# Side-chain changes in a minibinder against an AraC family regulator

The target is an AraC family transcriptional regulator from Bacillales.

Target sequence: MEQNILNPVSVNDLAYLSGRSLSSFKRDFQTIYNTSPSLWIRQKRLEKAKELLTYSAMSVTDVCFTTGFENVAHFSRVFKEHFGYTPSSYKQQLS

Starting binder sequence: PNSSEELREARKRVAKIVKLLEALFELFIAAENPEERKELQQAINAMLGGDGEEEEEEKKKKKKR

The predicted pose of the binder on its target:
């Protein structure tokens, strides 16, 4: 039995709908954002990671995996590329 | 066609899907159950059209230095 719609959107419904119009979405997304959806979601992951480093006691490693990165070294590099500083530097700077 | 109107319609279509992506990502962040996280990641990947390979592309792109 699939999960109920306790939240506003069912995961299965979203995946089904997105698959139906995927090529149109990617084309439109490229037109508007001039980037790929995967790079966009990476930016979202990085923004959330910075928020978690700011407002929680989570380690850089924990933040990395919580936001969906699979490799801490990669996370640190792309975080720095995006924000201009490493996650460790940022966390130290907060004090 | 009118490029301004085409952009506007494209923004509407993308906004609906971006809203769904944002909702999936927030659910993924909040999920602590590994099975839920896997399902949510799969849903995100399905919407991205297989862009789950971005980790590999990022590794290659960093070689630009």
């Amino acid at each position: 039995m699939e999960q109920n719609i306790l939240n506003p959107v069912s995961v299965n419904d979203l995946a089904y709908l997105s698959g139906r119009s995927l090529s149109s979405f990617k084309r439109d997304f490229q037109t508007i954002y001039n980037t790929s959806p995967s790079l966009w979601i990476r930016q979202k992951r990085l923004e959330k990671a910075k928020e978690l480093l700011t407002y929680s006691a989570m380690s850089v490693t924990d933040v990395c995996f919580t936001t969906g990165f699979e490799n801490v070294a990669h996370f640190s590099r792309v975080f720095k590329e995006h924000f201009g500083y490493t996650p460790s530097s940022y966390k130290q700077q907060l004090s | 066609p009118n490029s301004s109107e085409e952009l506007r319609e494209a923004r509407k279509r993308v906004a609906k899907i971006v809203k769904l992506l944002e909702a999936l990502f927030e659910l993924f962040i909040a999920a602590e159950n590994p099975e839920e996280r896997k399902e949510l990641q799969q849903a995100i990947n399905a919407m991205l059209g297989g862009d789950g390979e971005e980790e590999e592309e990022e590794k290659k792109k960093k070689k630009k230095r």

All structures and binding outcomes here are predictions from a modeled interface, not measurements.

## The helix 1 face

The first mutant changes the starting binder by I17T and L40A. I17, in helix 1, rests against target F25, while L40, in helix 2, has no stable target contact. With both applied, binding is predicted to be reduced. No reliable pose emerges, but the smaller, polar threonine may cover the aromatic ring poorly. The starting design remains the current lead.

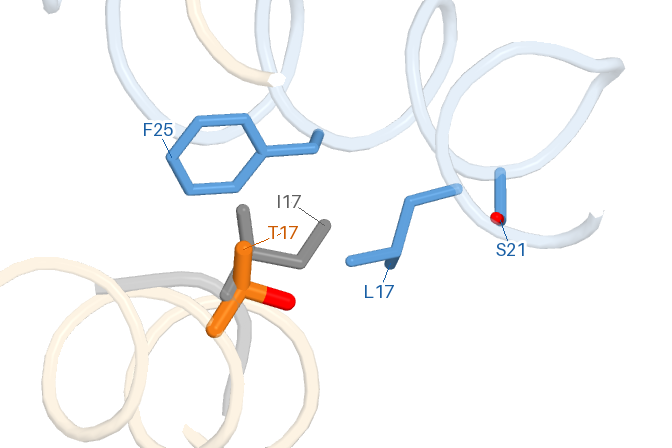
I17T with target L17, S21 and F25; in close-ups the old side chain is gray, the new one orange and target residues blue. The close-ups each come from a single predicted structure, whose polar contacts are dashed; a bond that most other predictions lack is treated as absent in the text.

The next mutant pairs L20Q with E39Q. Binder L20 lies against target V9 and L14, and E39, in helix 2, has no regular partner. The short version: likely no change in predicted binding. Q20 only grazes target L14, the binder shifts, and its E26 loses a salt bridge to target K48. These contacts seem dispensable here, though neither change is kept.

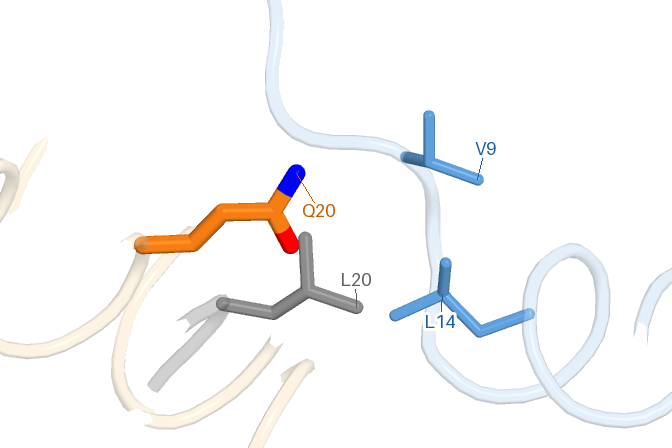
L20Q with target V9 and L14.

L21M alters a leucine that touches target W40, and D51H replaces a helix 3 aspartate paired with target K26. As far as modeled binding goes, the pair is detrimental. The mutant cannot be placed with confidence. A more flexible side chain beside the tryptophan or the missing negative charge could be responsible.

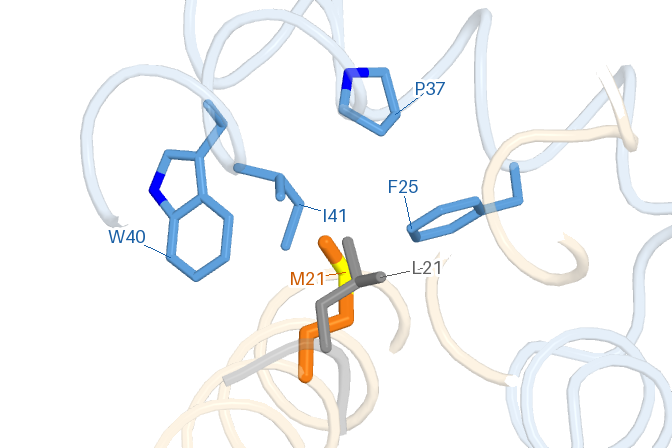
L21M with target F25, P37, W40 and I41.

R13Y and F28L both fall in helix 1, where R13 forms a salt bridge with target D28 and F28 covers target T67 and G68. With these applied, binding is expected to weaken. The pose is uncertain, but tyrosine cannot supply arginine's charge, and leucine lacks a flat ring to lay over a glycine.

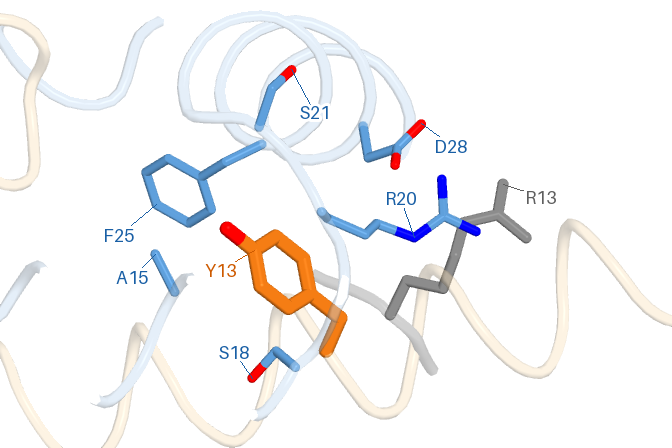
R13Y with target A15, S18, R20, S21, F25 and D28.

A23R comes with F25L. Binder A23 makes no lasting contact, whereas binder F25 meets target I41, K44, R45 and K48. The prediction in short: likely better binding. R23 also finds no partner, and L25 touches target K44 and R45 in a shifted pose. The smaller leucine may let the helix settle better, although its effect is not isolated. Both changes enter the current lead.

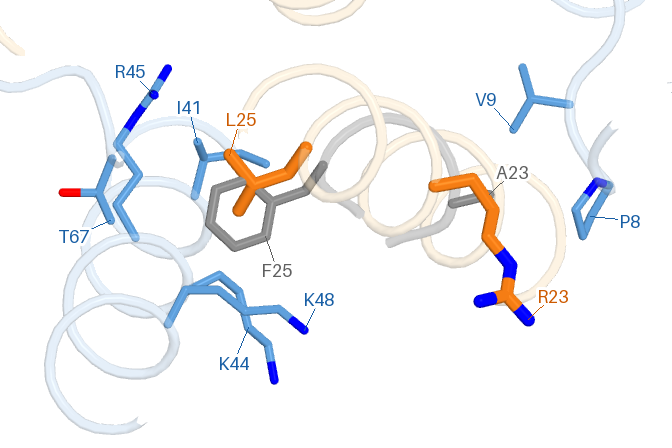
F25L and A23R with target P8, V9, I41, K44, R45, K48 and T67.

I17Y replaces an isoleucine now lying against target L17 and F25, and A46P replaces a helix 2 alanine that grazes target L22. For predicted binding, the combination is detrimental. The pose moves, Y17 retains only target F25, P46 brushes target S18 and L22, and binder L27 leaves target N7. Tyrosine may fit less well than isoleucine, and proline may distort its helix.

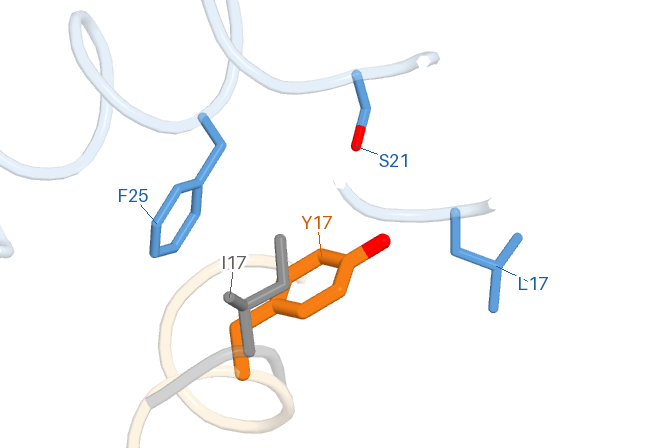
I17Y with target L17, S21 and F25.

## Helix 2 and its flanks

I29R and R37L come next. Binder I29, late in helix 1, touches target K48 and T67, while R37, in helix 2, hydrogen-bonds to the backbone of target F65 and T66. With both applied, predicted binding is greatly reduced, and no dependable pose remains. Leucine's side chain cannot make those hydrogen bonds, and R29 would bring positive charge near target K48, so either change could contribute.

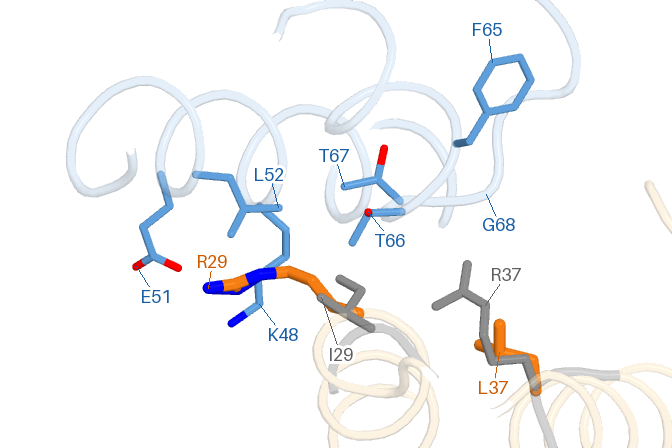
I29R and R37L laid onto the earlier design's pose, with target K48, E51, L52, F65, T66, T67 and G68.

L48A alone changes a helix 2 leucine that contacts target P37 and S38 and whose backbone hydrogen-bonds to target K26. In brief, the model points to better binding. In a shifted pose, A48 sits against target P37 and I41 and forms a backbone-to-backbone hydrogen bond with S38, although binder D51 loses its salt bridge to target K26. The short side chain probably lets the two backbones approach. L48A joins the current lead.

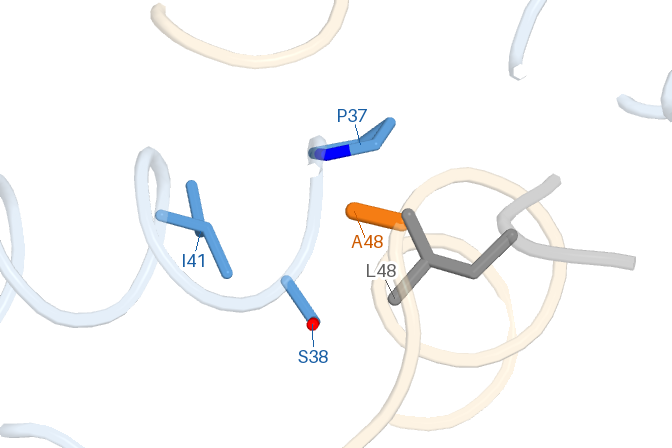
L48A with target P37, S38 and I41.

L7Y and G49L alter light contacts: L7, in helix 1, skims target I32, and G49, in the loop after helix 2, skims target S38. As far as binding goes, they are predicted to be detrimental. Y7 leans on target T31, and the L49 backbone hydrogen-bonds to target K26. These contacts do not explain the decline, though the loop may need glycine's flexibility.

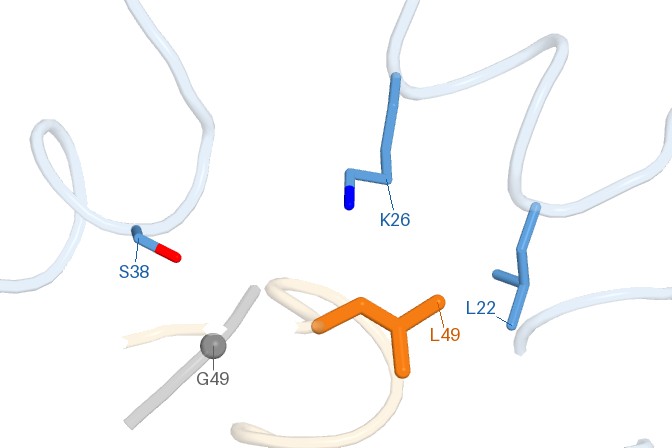
G49L with target L22, K26 and S38.

K19R is combined with M47I. Binder K19 has no stable partner, and M47, in helix 2, touches target L14. With these applied, modeled binding is enhanced. R19 stays unengaged, I47 meets target L17, and binder I17 trades target S18 for that same leucine. A snugger hydrophobic cluster is a plausible cause, but the changes are not tested separately. Both are carried forward.

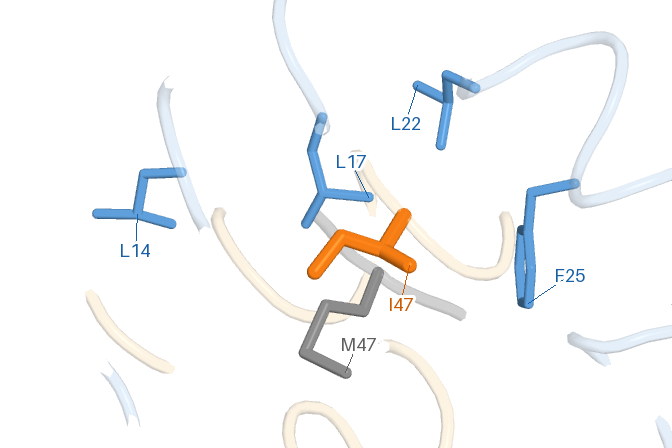
M47I with target L14, L17, L22 and F25.

F28M and A46I replace the ring over target T67 and G68 and the alanine beside target L22. The short version: likely worse binding in the model. M28 keeps the same partners and I46 reaches target L14, but the binder shifts and its R37 loses the hydrogen bonds to target F65 and T66. That loss may outweigh the new packing.

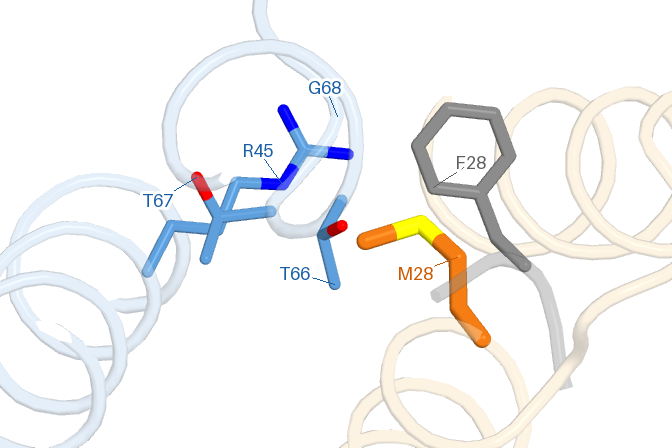
F28M with target R45, T66, T67 and G68.

A46P now appears alone, replacing the alanine that lightly touches target L22. For computed binding, it is detrimental. P46 skims target L22 and K26, binder F28 leaves target T67, and binder Q41 and A48 lose hydrogen bonds to the backbone of target G68 and S38, respectively. Proline lacks the amide hydrogen a helix relies on, so it may disturb how helix 2 sits.

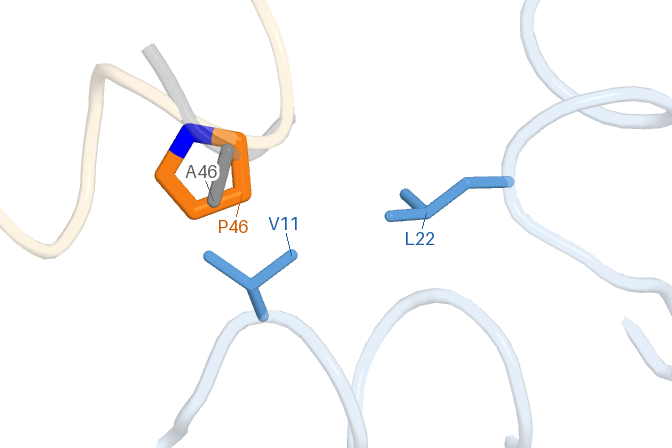
A46P with target V11 and L22.

R37I and A48F change the arginine bonded to the backbone of target F65 and T66 and the alanine against target P37 and S38. With both applied, binding is expected to fall sharply. I37 touches target R45, T67 and G68, and F48 spreads over target L14, L22, F25, K26 and P37. However, the pose shifts, and binder F28 and I29 both leave target T67. The added hydrophobic contact apparently cannot replace the original hydrogen bonds and fit.

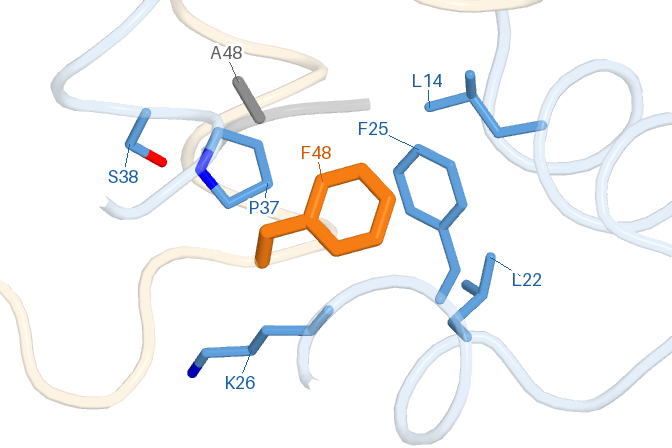
A48F, with the old binder laid onto the new pose, and target L14, L22, F25, K26, P37 and S38.

I44W is paired with E55R. Binder I44 rests on target I41, and E55, in helix 3, has no consistent contact. In short, the prediction is worse binding. W44 touches target I41 and R45, while R55 stays free. Target R45 gains a salt bridge with binder E53 but loses its hydrogen bond with binder Q41, suggesting that the large indole disturbs this site. The charge reversal may also matter.

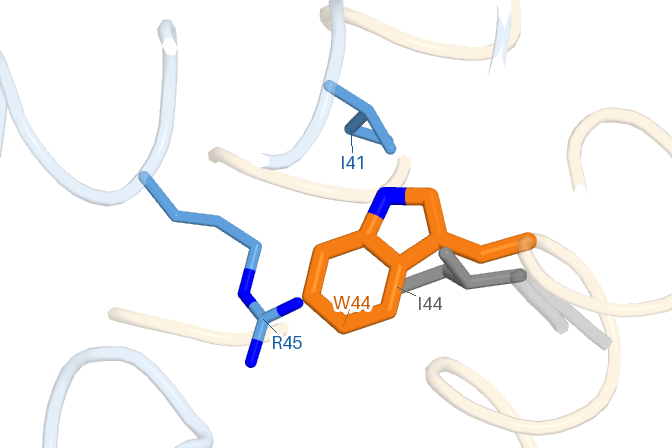
I44W with target I41 and R45.

## The helix 1 edge and helix 3

K16I and L20I lie in helix 1, where K16 has no steady partner and L20 now only brushes target V9 and L17. As far as predicted binding goes, the pair is neutral. I16 finds no partner, I20 grazes target L17, and binder Q41 loses its hydrogen bond to target G68. Both positions seem too lightly engaged to matter much, and the current lead stands.

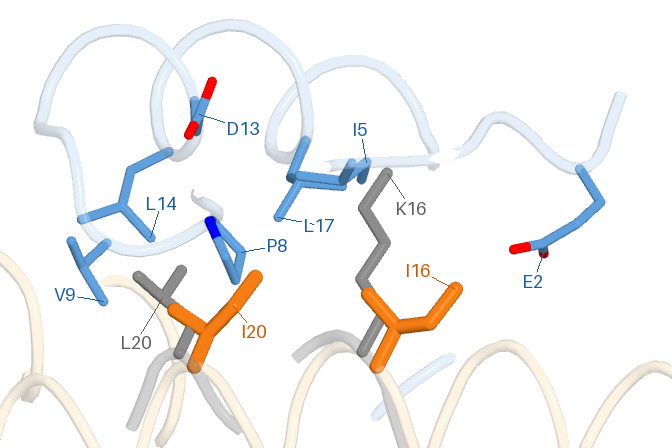
L20I and K16I with target E2, I5, P8, V9, D13, L14 and L17.

E58R reverses the charge of a helix 3 residue with no lasting target contact. With it applied, modeled binding is about the same. R58 likewise stays unengaged, which probably explains the result, and the change is not kept.

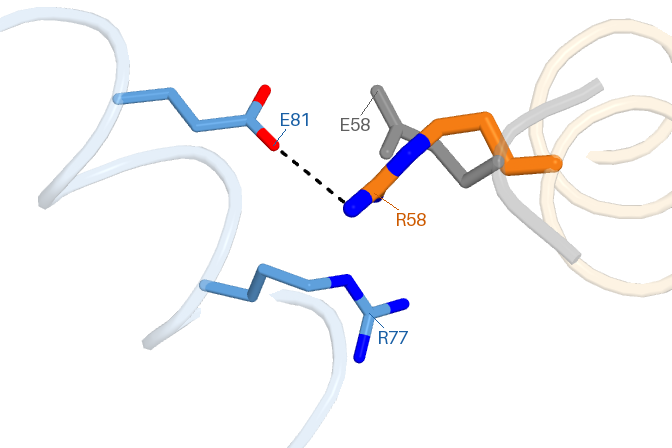
E58R with target R77 and E81.

## The target's aromatic patch

V14L enlarges a helix 1 valine surrounded by target F25, D28, F29, I32 and Y33. The short prediction: likely worse binding. The leucine keeps all of these except D28, and binder I47 gains contact with target F25. The site may be too tight for an extra carbon.

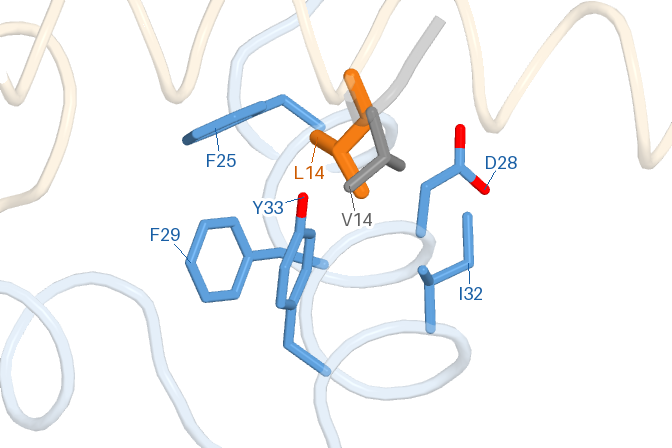
V14L with target F25, D28, F29, I32 and Y33.

V14I changes the same valine, while I47V shortens the isoleucine against target L17. For expected binding, this mutant is detrimental. I14 retains all the valine's partners, V47 touches target L17 and F25, and binder Q41 loses its hydrogen bond to target G68. Crowding at position 14 would fit both larger replacements, although I47V may share responsibility.

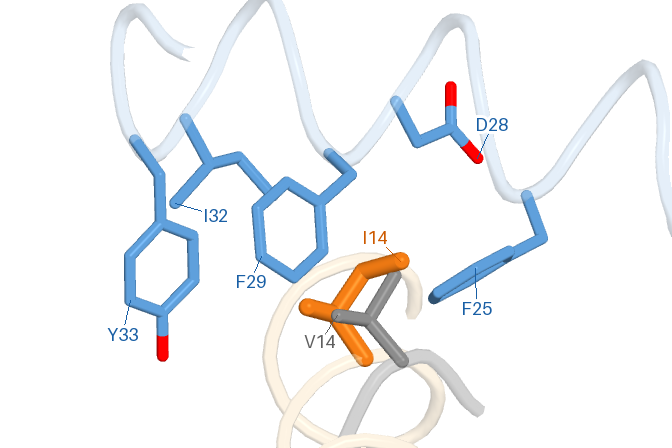
V14I with target F25, D28, F29, I32 and Y33.

V18M comes with E54L. Binder V18 contacts target F29, Y33 and W40, and E54, in helix 3, forms a salt bridge with target R42. With both applied, binding is predicted to improve. M18 keeps the same aromatic partners, L54 lies against target L39 and R42, binder L21 and I47 reach target F25, and binder E22 pairs with target K44. Methionine may mold to the rings while leucine adds nonpolar contact, but their shares are unresolved. Both are kept.

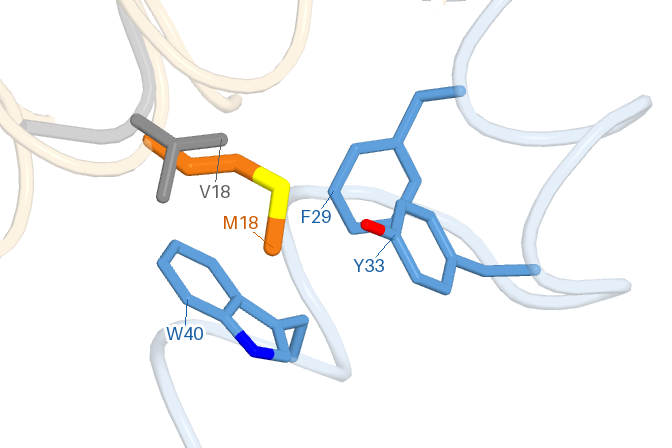
V18M with target F29, Y33 and W40.

## The whole interface

This last mutant is the best design overall, carrying V18M, K19R, A23R, F25L, M47I, L48A and E54L. It is predicted to bind far better than the start, with a confidently modeled interface.

Final binder sequence: PNSSEELREARKRVAKIMRLLERLLELFIAAENPEERKELQQAINAIAGGDGELEEEEKKKKKKR

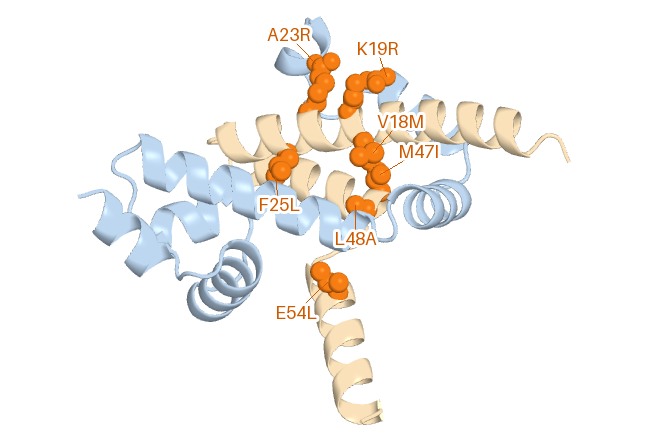
The final complex, with the target pale blue, the binder pale orange and side chains that differ from the start as orange spheres.

The predictions favor a helix 1 face of well-sized hydrophobic side chains over target F25, F29, Y33 and W40: valine at binder position 14, isoleucine at 17, methionine at 18 and leucine at 21. Binder L25, F28 and I29 extend this face toward target K44, R45, T67 and G68, while binder R13, E22 and E26 border it with salt bridges.

On helix 2, they favor hydrogen-bonding side chains that reach the target backbone, especially arginine at 37, along with isoleucine at 44 and 47 and alanine at 46 and 48. In the final model, helix 3 offers leucine at 54 and acidic residues at 51, 55 and 58 to the region around target R42.

The models disfavor larger side chains at 14 and 48 and proline at 46, each shown by a single change. Paired changes also caution against losing the arginine at 37, adding positive charge at 29 or placing tryptophan at 44. Overall, close fit and preserved hydrogen bonds to the target backbone appear to serve predicted binding better than added bulk.